# An antibody Fv against an archaeal N-acetyltransferase

Our target is an N-acetyltransferase from a Candidatus Woesearchaeota archaeon: MVWYFAVTRGFLMTLELVVDEELQLKEFRPEDAAAIFNLIDRNRAHLSQHGDDTAQKYPTETVVYESIVHPKNPQRKRFGMWSEDTLVGSINLTLEGHSAEIGYYLGSEFQGKKYMTRSVRRIVSYGFDELGLKRIYAKVHVQNMASRAVLMAAGFSFITLKGESAIYVQNRNITTT

Our starting Fv, numbered sequentially along each chain, is: VH: QVQLVQSGAEVKKPGSSVKVSCKASGYNFNNYLIHWVRQAPGQGLEWMGWILPVLDTTQYNEKFKGRVTITADKSTSTAYMELSSLRSEDTAVYYCARAKNQILYWGQGTTVTVSS VL: DIQMTQSPSSLSASVGDRVTITCKASQNVGKRLAWYQQKPGKAPKSLISSATKLNSGVPSRFSGSGSGTDFTLTISSLQPEDFATYFCQQRMGGTRTFGQGTKVEIK

Backbone model:
């Protein structure tokens, strides 16, 4: 039970990505656990709307904190979406070789401002330009029309349906380098 | 250490254009906004626009109505501001400045004098 | 555009005085307001971020307050090096604008 080194990297290794003049993406830090929990907690019905298990996965602030300091998957990069000091949502990339799966959620009170679309575009540029990814994909519930609209607006292409999921992909455009 | 080094002073005639450079160092150039702000002699500060190099996105002050163009060269970590159709009232010190959401670092300024 | 109006345009004060400069926005900018100090012949220096946050390396005698439309920069005990012009700036989306400036002169 040695959990020591995760706490010491927060100051020196935390990545921040500028989205625009209003939004920044900040890699999760242990000190963000309360803000992340509170966002999830006040949005549990919204987050559960299409069978997503985020609300069930994080029942307490302690579980959120432990997920940051002792991540089950070290290939998962997790970012808070910050408008000033307000956490409005979250985005993650789960790395799989030269590909990644993107996941995200937005607090229901922050809808209608294109926060998620702008943030997804920024994470895609990070994944292609800095991580060297060739491909980013998303699996979204077929009935989650808001999430599907975000992906299309951010330049993802619909590929197929698999059961209850719609699969979207964006490939790195070599000619844009 | 973050540093923004601007090109030297320029003297221009009315109707011409000027292009000021801003060479950045000490940080990831692509990931931060570069703002352009000018100050006429004895006057306050006037925001001109910004660029985010990683996305090549810009925003401009409507006052300049297409006379200003802000660009970035990611390979040289250099931002540029070009102001066309110069008038005598464009005589000012032009600053570049780096921001995440607000400006924290400023270039040394570039004096542009427009006179006949 | 959001107009920023500073008061006063200038003031004279003695070393040790408490100085207050106000900035009023023509519409709600939340906390998206910054304060800058500029000495003659030099680039501006960023003092306060997000209305109230003191930037690194700025002396603790500087503070900011307010939100929405009414903002204040305070110097709790004026020092000789605080002779300068002070500007507020809003950064609520769209076009950013500066106040016209407040010149602080040491008596």
């Amino acid at each position: 039970m040695v959990w020591y080194f995760a706490v010491t990297r927060g100051f020196l290794m935390t990545l921040e990505l500028v989205v625009d003049e209003e939004l920044q993406l900040k890699e999760f830090r242990p000190e963000d656990a309360a803000a992340i929990f509170n966002l999830i907690d006040r949005n549990r019905a919204h987050l559960s709307q299409h069978g997503d298990d985020t609300a069930q996965k994080y029942p307490t602030e302690t579980v959120v904190y432990e997920s940051i300091v002792h991540p089950k998957n070290p290939q998962r990069k997790r970012f808070g979406m910050w408008s000033e000091d307000t956490l409005v949502g979250s985005i993650n990339l789960t790395l799989e070789g030269h590909s990644a799966e993107i996941g995200y959620y937005l607090g229901s009170e922050f809808q209608g401002k294109k926060y998620m679309t702008r943030s997804v575009r920024r994470i895609v540029s990070y994944g292609f330009d800095e991580l060297g990814l060739k491909r980013i994909y998303a699996k979204v519930h077929v009935q989650n029309m808001a999430s599907r609209a975000v992906l299309m607006a951010a330049g993802f292409s619909f590929i197929t349906l698999k059961g209850e999921s719609a699969i979207y992909v964006q490939n790195r455009n070599i000619t844009t380098t | 250490q973050v540093q923004l080094v601007q090109s030297g002073a320029e003297v221009k005639k009315p109707g011409s254009s000027v292009k000021v450079s801003c060479k950045a160092s000490g940080y990831n150039f692509n990931n931060y906004l570069i703002h352009w702000v000018r100050q006429a002699p004895g006057q306050g500060l006037e925001w001109m626009g910004w660029i985010l190099p990683v996305l090549d996105t810009t925003q401009y002050n409507e006052k300049f109505k297409g006379r200003v163009t802000i660009t970035a060269d990611k390979s040289t970590s250099t931002a540029y501001m070009e102001l066309s159709s110069l008038r005598s009232e464009d005589t000012a010190v032009y600053y570049c400045a780096r921001a995440k959401n607000q400006i924290l670092y400023w270039g040394q300024g570039t004096t542009v004098t427009v006179s006949s | 555009d959001i107009q920023m109006t500073q008061s006063p345009s200038s003031l004279s004060a003695s070393v040790g005085d408490r100085v207050t400069i106000t900035c009023k926005a023509s519409q709600n900018v939340g906390k998206r307001l910054a304060w800058y100090q500029q000495k003659p012949g030099k680039a501006p220096k960023s003092l306060i971020s997000s209305a109230t946050k003191l930037n690194s390396g700025v002396p603790s005698r500087f503070s900011g307050s307010g939100s929405g439309t009414d903002f204040t920069l305070t110097i709790s005990s004026l020092q000789p090096e605080d002779f300068a012009t002070y500007f507020c700036q809003q950064r609520m989306g769209g076009t950013r604008t500066f106040g016209q400036g407040t010149k602080v002169e040491i008596k």

Every structure and binding outcome here is predicted rather than measured.

## Round 1

We begin with VH Lys100→Asn and VL Arg32→Tyr/Gly94→Asp. Lys100, in CDR-H3, pairs with target Glu16; Arg32, in CDR-L1, engages target Glu22, Ser83 and Glu84; Gly94, in CDR-L3, grazes target Glu21.

Predicted affinity falls sharply, and no reliable complex emerges. Removing positive charge and adding negative charge probably suits this acidic surface poorly.

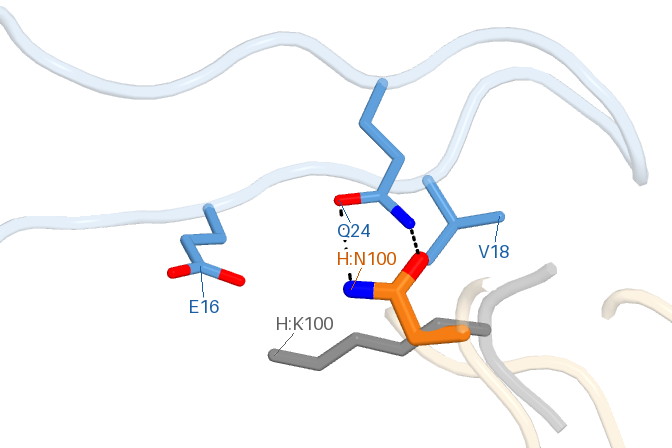
VH Lys100→Asn near target Glu16, Val18 and Gln24, with the old side chain gray, the new one orange and target residues blue. The close-ups each come from a single predicted structure, whose polar contacts are dashed; the text counts only contacts that most of the models share.

## Round 2

Next come VH Val54→Trp/Lys100→Leu and VL Ser50→Tyr. Val54, in CDR-H2, rests against target Arg122, Lys100 pairs with target Glu16, and Ser50, in CDR-L2, hydrogen-bonds to target Glu84.

Computed binding goes far down, leaving the docking uncertain. Crowding or the lost salt bridge could be responsible.

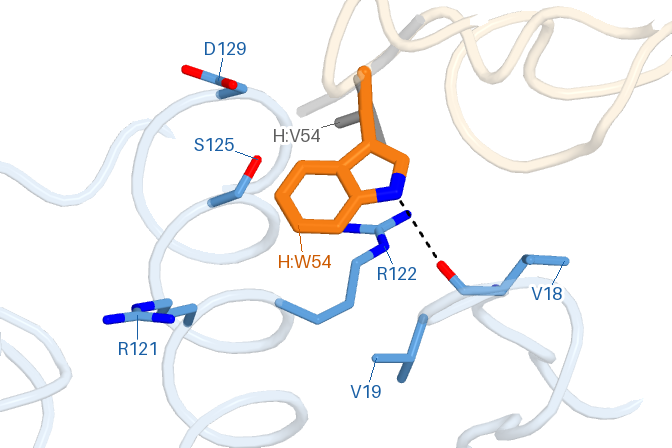
VH Val54→Trp with target Val18, Val19, Arg121, Arg122 and Ser125.

## Round 3

Now consider VL Arg96→Tyr, in CDR-L3, where the arginine only brushes target Glu21.

Predicted affinity rises, and this becomes the parent. The tyrosine also makes little contact, but VH Tyr32 now meets target Val18 and VH Gln102 meets target Glu84. Meanwhile, VH Trp50 loses its hydrogen bond to Glu21, and VH Lys100 releases target Glu16 and Val18. The benefit seems indirect, perhaps a resettling of the interface.

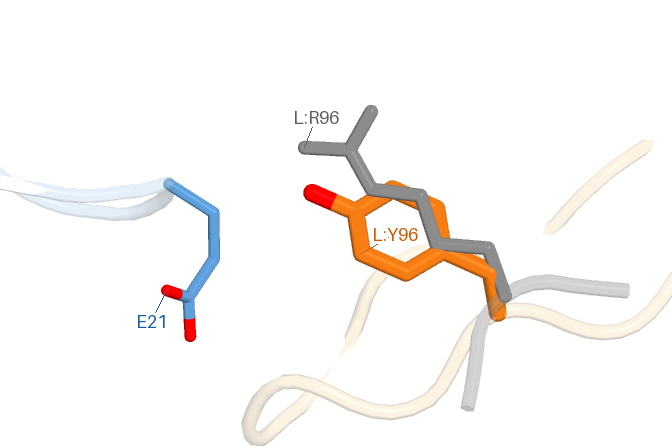
VL Arg96→Tyr beside target Glu21.

## Round 4

Here we have VH Leu55→Asn and VL Arg32→Thr/Gly94→Ala. Leu55, in CDR-H2, leans on target Arg122, Arg32 contacts target Ser83 and Glu84, and Gly94 skims target Glu21.

The combination is computed to be strongly unfavorable, with no dependable placement. Plausibly, asparagine offers too little nonpolar surface and threonine too little reach.

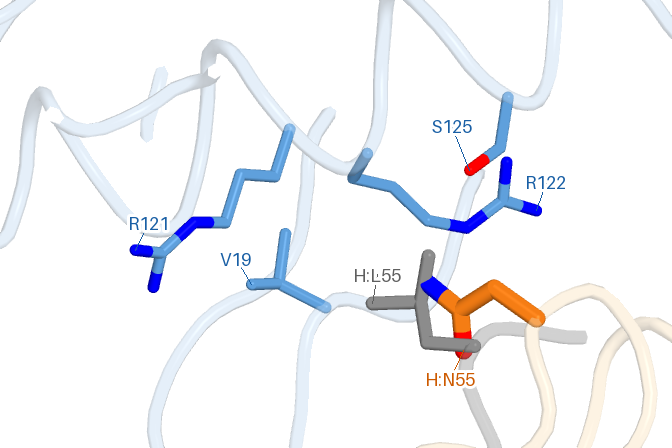
VH Leu55→Asn with target Val19, Arg121, Arg122 and Ser125.

## Round 5

Take VH Asn31→Met/Leu55→Pro with VL Gly94→Phe. Asn31, in CDR-H1, hydrogen-bonds to target Arg122 and the backbone of target Glu16 and Val18. Leu55 lies against Arg122, and Gly94 borders target Glu21.

These mutations are predicted to destabilize the complex severely, and its geometry is unresolved. Methionine cannot reproduce those hydrogen bonds, and proline may distort CDR-H2.

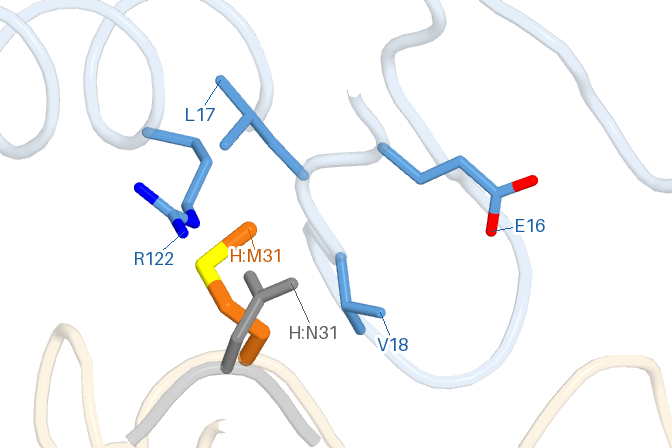
VH Asn31→Met, overlaid on the parent's pose, with target Glu16, Leu17, Val18 and Arg122.

## Round 6

We turn to VH Val54→Glu/Gln102→Lys and VL Arg32→Asn. Val54 touches target Arg122, while Gln102, in CDR-H3, and Arg32 both contact target Glu84.

Predicted affinity decreases steeply, without a trustworthy pose. The new charges look complementary on paper, but perhaps cannot make up for losing Arg32.

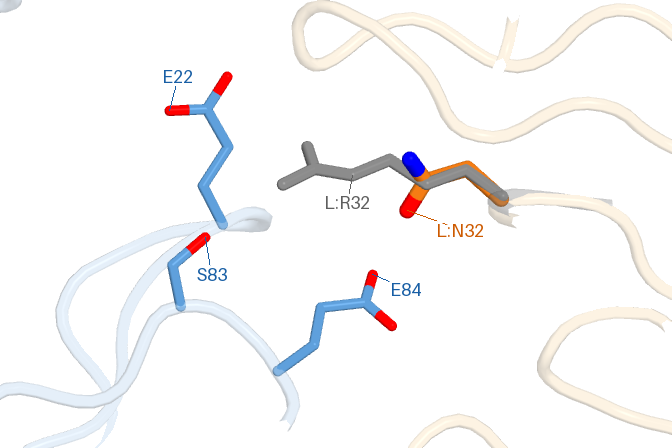
VL Arg32→Asn, overlaid on the parent's pose, with target Glu22, Ser83 and Glu84.

## Round 7

This round brings VH Asn101→Lys/Gln102→Asn and VL Leu33→Phe. In CDR-H3, Asn101 grazes target Glu16 and Gln24, and Gln102 rests on target Glu84. Leu33, in CDR-L1, has no consistent target contact.

Computed binding goes up, giving us a new parent. Lys101 and Asn102 touch the target only lightly, and Phe33 makes no lasting contact. Elsewhere, VH Asn31 gains a hydrogen bond to target Glu130, and VH Leu55 settles against target Arg121 with a backbone hydrogen bond, while VL Lys53 loses its salt bridge to target Asp85. Subtle loop repositioning may explain the gain, but we cannot credit any one mutation.

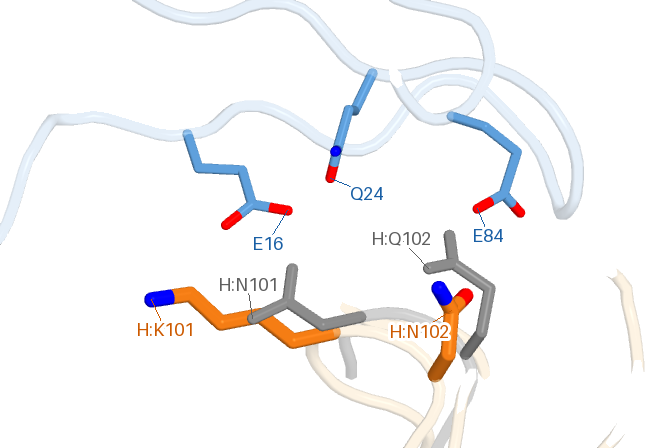
VH Asn101→Lys/Gln102→Asn with target Glu16, Gln24 and Glu84.

## Round 8

Next are VH Leu55→Glu and VL Gly93→Arg/Tyr96→Arg. Leu55 lies along target Arg121 and Arg122. In CDR-L3, Gly93 brushes target Glu22, and Tyr96 now sits against target Glu21.

Predicted affinity falls a long way. Glu55 hydrogen-bonds to target Ser125 but leaves Arg121, and Arg93 adds little. Arg96 forms a salt bridge with Glu21, yet VL Arg32 loses its own, and VH Tyr32 leaves target Val18. The arginines may be competing for Glu21.

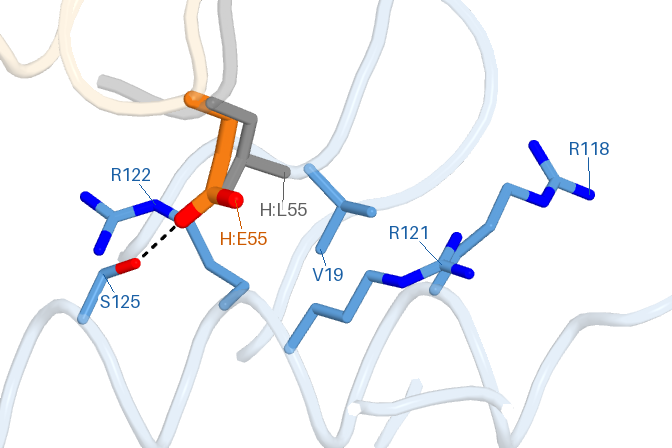
VH Leu55→Glu with target Arg118, Arg121, Arg122 and Ser125.

## Round 9

Now we examine VH Leu52→Glu/Leu55→Phe and VL Tyr96→Trp. Leu52, in CDR-H2, covers target Val18 and Val19; Leu55 contacts target Arg121 and Arg122; Tyr96 meets target Glu21.

The set is computed to be very unfavorable, yielding no convincing arrangement. Burying a charge against valines is probably costly, and the larger rings may not fit.

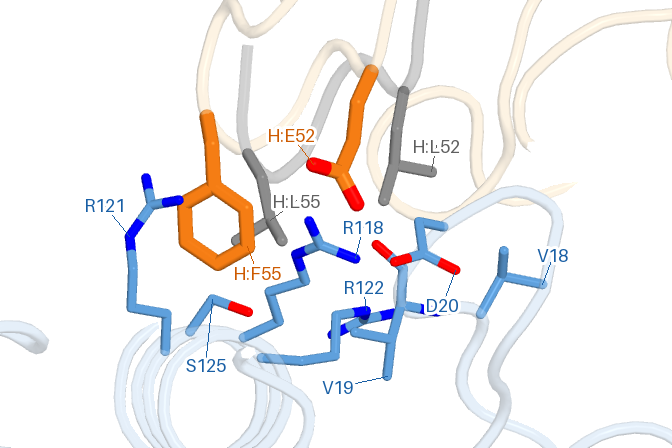
VH Leu52→Glu/Leu55→Phe, overlaid on the parent's pose, with target Val18, Val19, Arg121 and Arg122.

## Round 10

Consider VH Tyr32→Phe/Val54→Phe/Asn102→Ser. Tyr32, in CDR-H1, touches target Val18, Val54 touches target Arg122, and Asn102 skims target Glu84.

Computed binding drops substantially. Phe54 extends to target Ser125 and Asp129, but Phe32 loses Val18, and Ser102 stays peripheral. The hydrogen bonds from VH Asn31 to target Glu130 and VH Leu55 to target Arg121 disappear, suggesting that the added bulk displaces neighboring contacts.

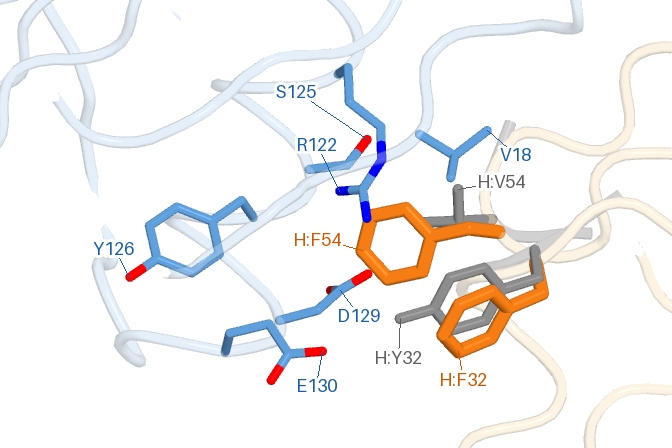
VH Tyr32→Phe/Val54→Phe with target Val18, Arg122, Ser125 and Asp129.

## Round 11

Here the sole mutation is VL Arg32→His. In this parent, the arginine forms salt bridges with target Glu21 and Glu84 and lies against target Glu22.

Predicted affinity decreases markedly. Histidine keeps only its contact with Glu84. VH Asn102 and VL Ser50 gain hydrogen bonds to that glutamate, but the contacts with target Glu130 and Arg121 from VH Asn31 and Leu55 vanish. This position apparently needs length and positive charge, which the earlier tyrosine, threonine and asparagine also fail to supply together.

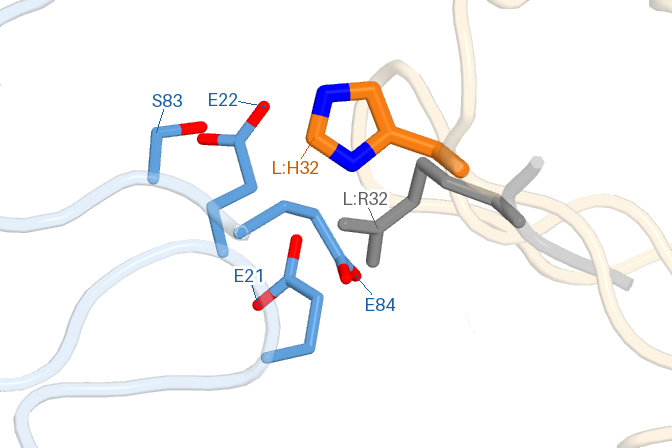
VL Arg32→His with target Glu21, Glu22, Ser83 and Glu84.

## Round 12

We move to VH Lys101→Thr/Asn102→Thr and VL Tyr96→Arg. Lys101 and Asn102 graze target Glu16 and Glu84, respectively, and Tyr96 rests on target Glu21.

Together they are predicted to destabilize the complex greatly. The threonines contribute little contact. Arg96 pairs with Glu21, and VH Lys100 regains Glu16, but again VL Arg32 loses Glu21 and VH Tyr32 loses target Val18. The new salt bridges seem a poor trade.

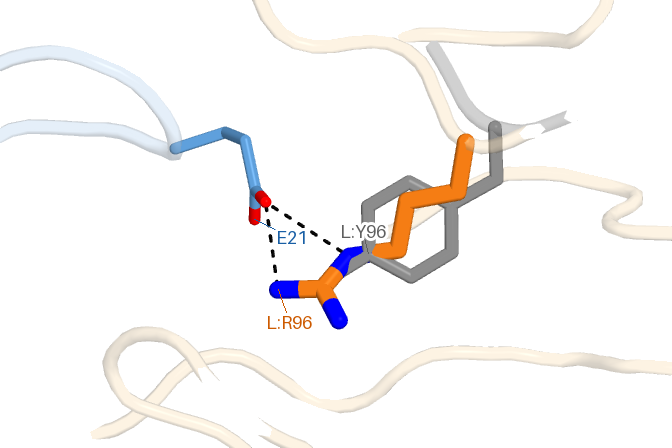
VL Tyr96→Arg next to target Glu21.

## Round 13

Now take VH Trp50→Asn/Leu55→Glu with VL Arg91→Ala. Trp50, in CDR-H2, covers target Asp20 and Glu21; Leu55 contacts target Arg121 and Arg122; Arg91, in CDR-L3, bridges target Glu21 and Glu84.

Computed binding plunges, and no credible pose remains. Stripping both aromatic surface and positive charge from around Glu21 is a likely cause.

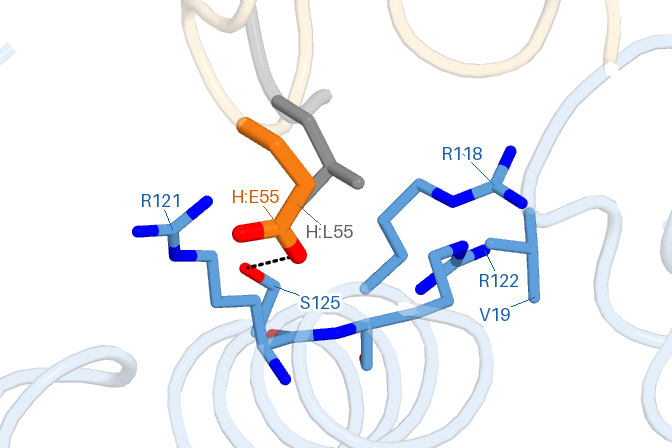
VH Leu55→Glu among target Val19, Arg118, Arg121, Arg122 and Ser125.

## Round 14

This round combines VH Asn30→Thr/Asn102→Thr with VL Tyr96→Arg. Asn30, in CDR-H1, has no regular target contact, Asn102 brushes target Glu84, and Tyr96 meets target Glu21.

Predicted affinity falls, though less than in round 12. Neither threonine holds the target, and Arg96 again pairs with Glu21 as VL Arg32 loses that salt bridge. VH Lys101, retained this time, pairs with Glu84, which may soften the loss.

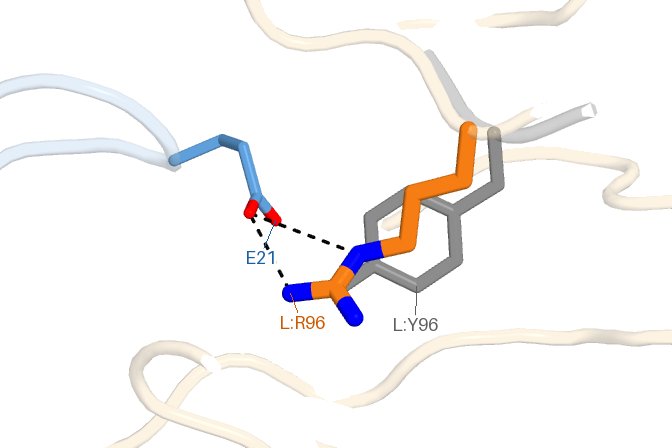
VL Tyr96→Arg alongside target Glu21.

## What this target wants

The best design comes from round 7 and carries VH Asn101→Lys/Gln102→Asn and VL Leu33→Phe/Arg96→Tyr. Its interface is confidently modelled, and its predicted affinity is far above the starting Fv's.

Its sequence is: VH: QVQLVQSGAEVKKPGSSVKVSCKASGYNFNNYLIHWVRQAPGQGLEWMGWILPVLDTTQYNEKFKGRVTITADKSTSTAYMELSSLRSEDTAVYYCARAKKNILYWGQGTTVTVSS VL: DIQMTQSPSSLSASVGDRVTITCKASQNVGKRFAWYQQKPGKAPKSLISSATKLNSGVPSRFSGSGSGTDFTLTISSLQPEDFATYFCQQRMGGTYTFGQGTKVEIK

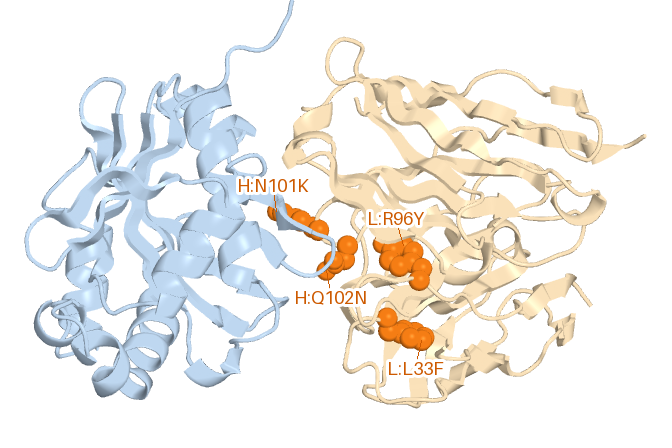
The final complex, with the target pale blue, the binder pale orange and side chains that differ from the start as orange spheres.

For the target's acidic loops around Glu21 and Glu84, the predictions favor long, positive side chains at VL Arg32 and Arg91, with neutral aromatics at VL Tyr96 and VH Trp50. Along the target's Val18–Val19 strand, they favor nonpolar contact from VH Tyr32, Leu33 and Leu52. At the target helix bearing Arg121 and Arg122, they favor hydrogen bonding from VH Asn31 and modest aliphatic side chains at VH Val54 and Leu55.

They argue against replacing VL Arg32, restoring arginine at VL 96, or putting acids or large rings at VH 52, 54 and 55. Only the VL 32 and 96 preferences rest on single mutations; the others are inferred from contacts and combined changes.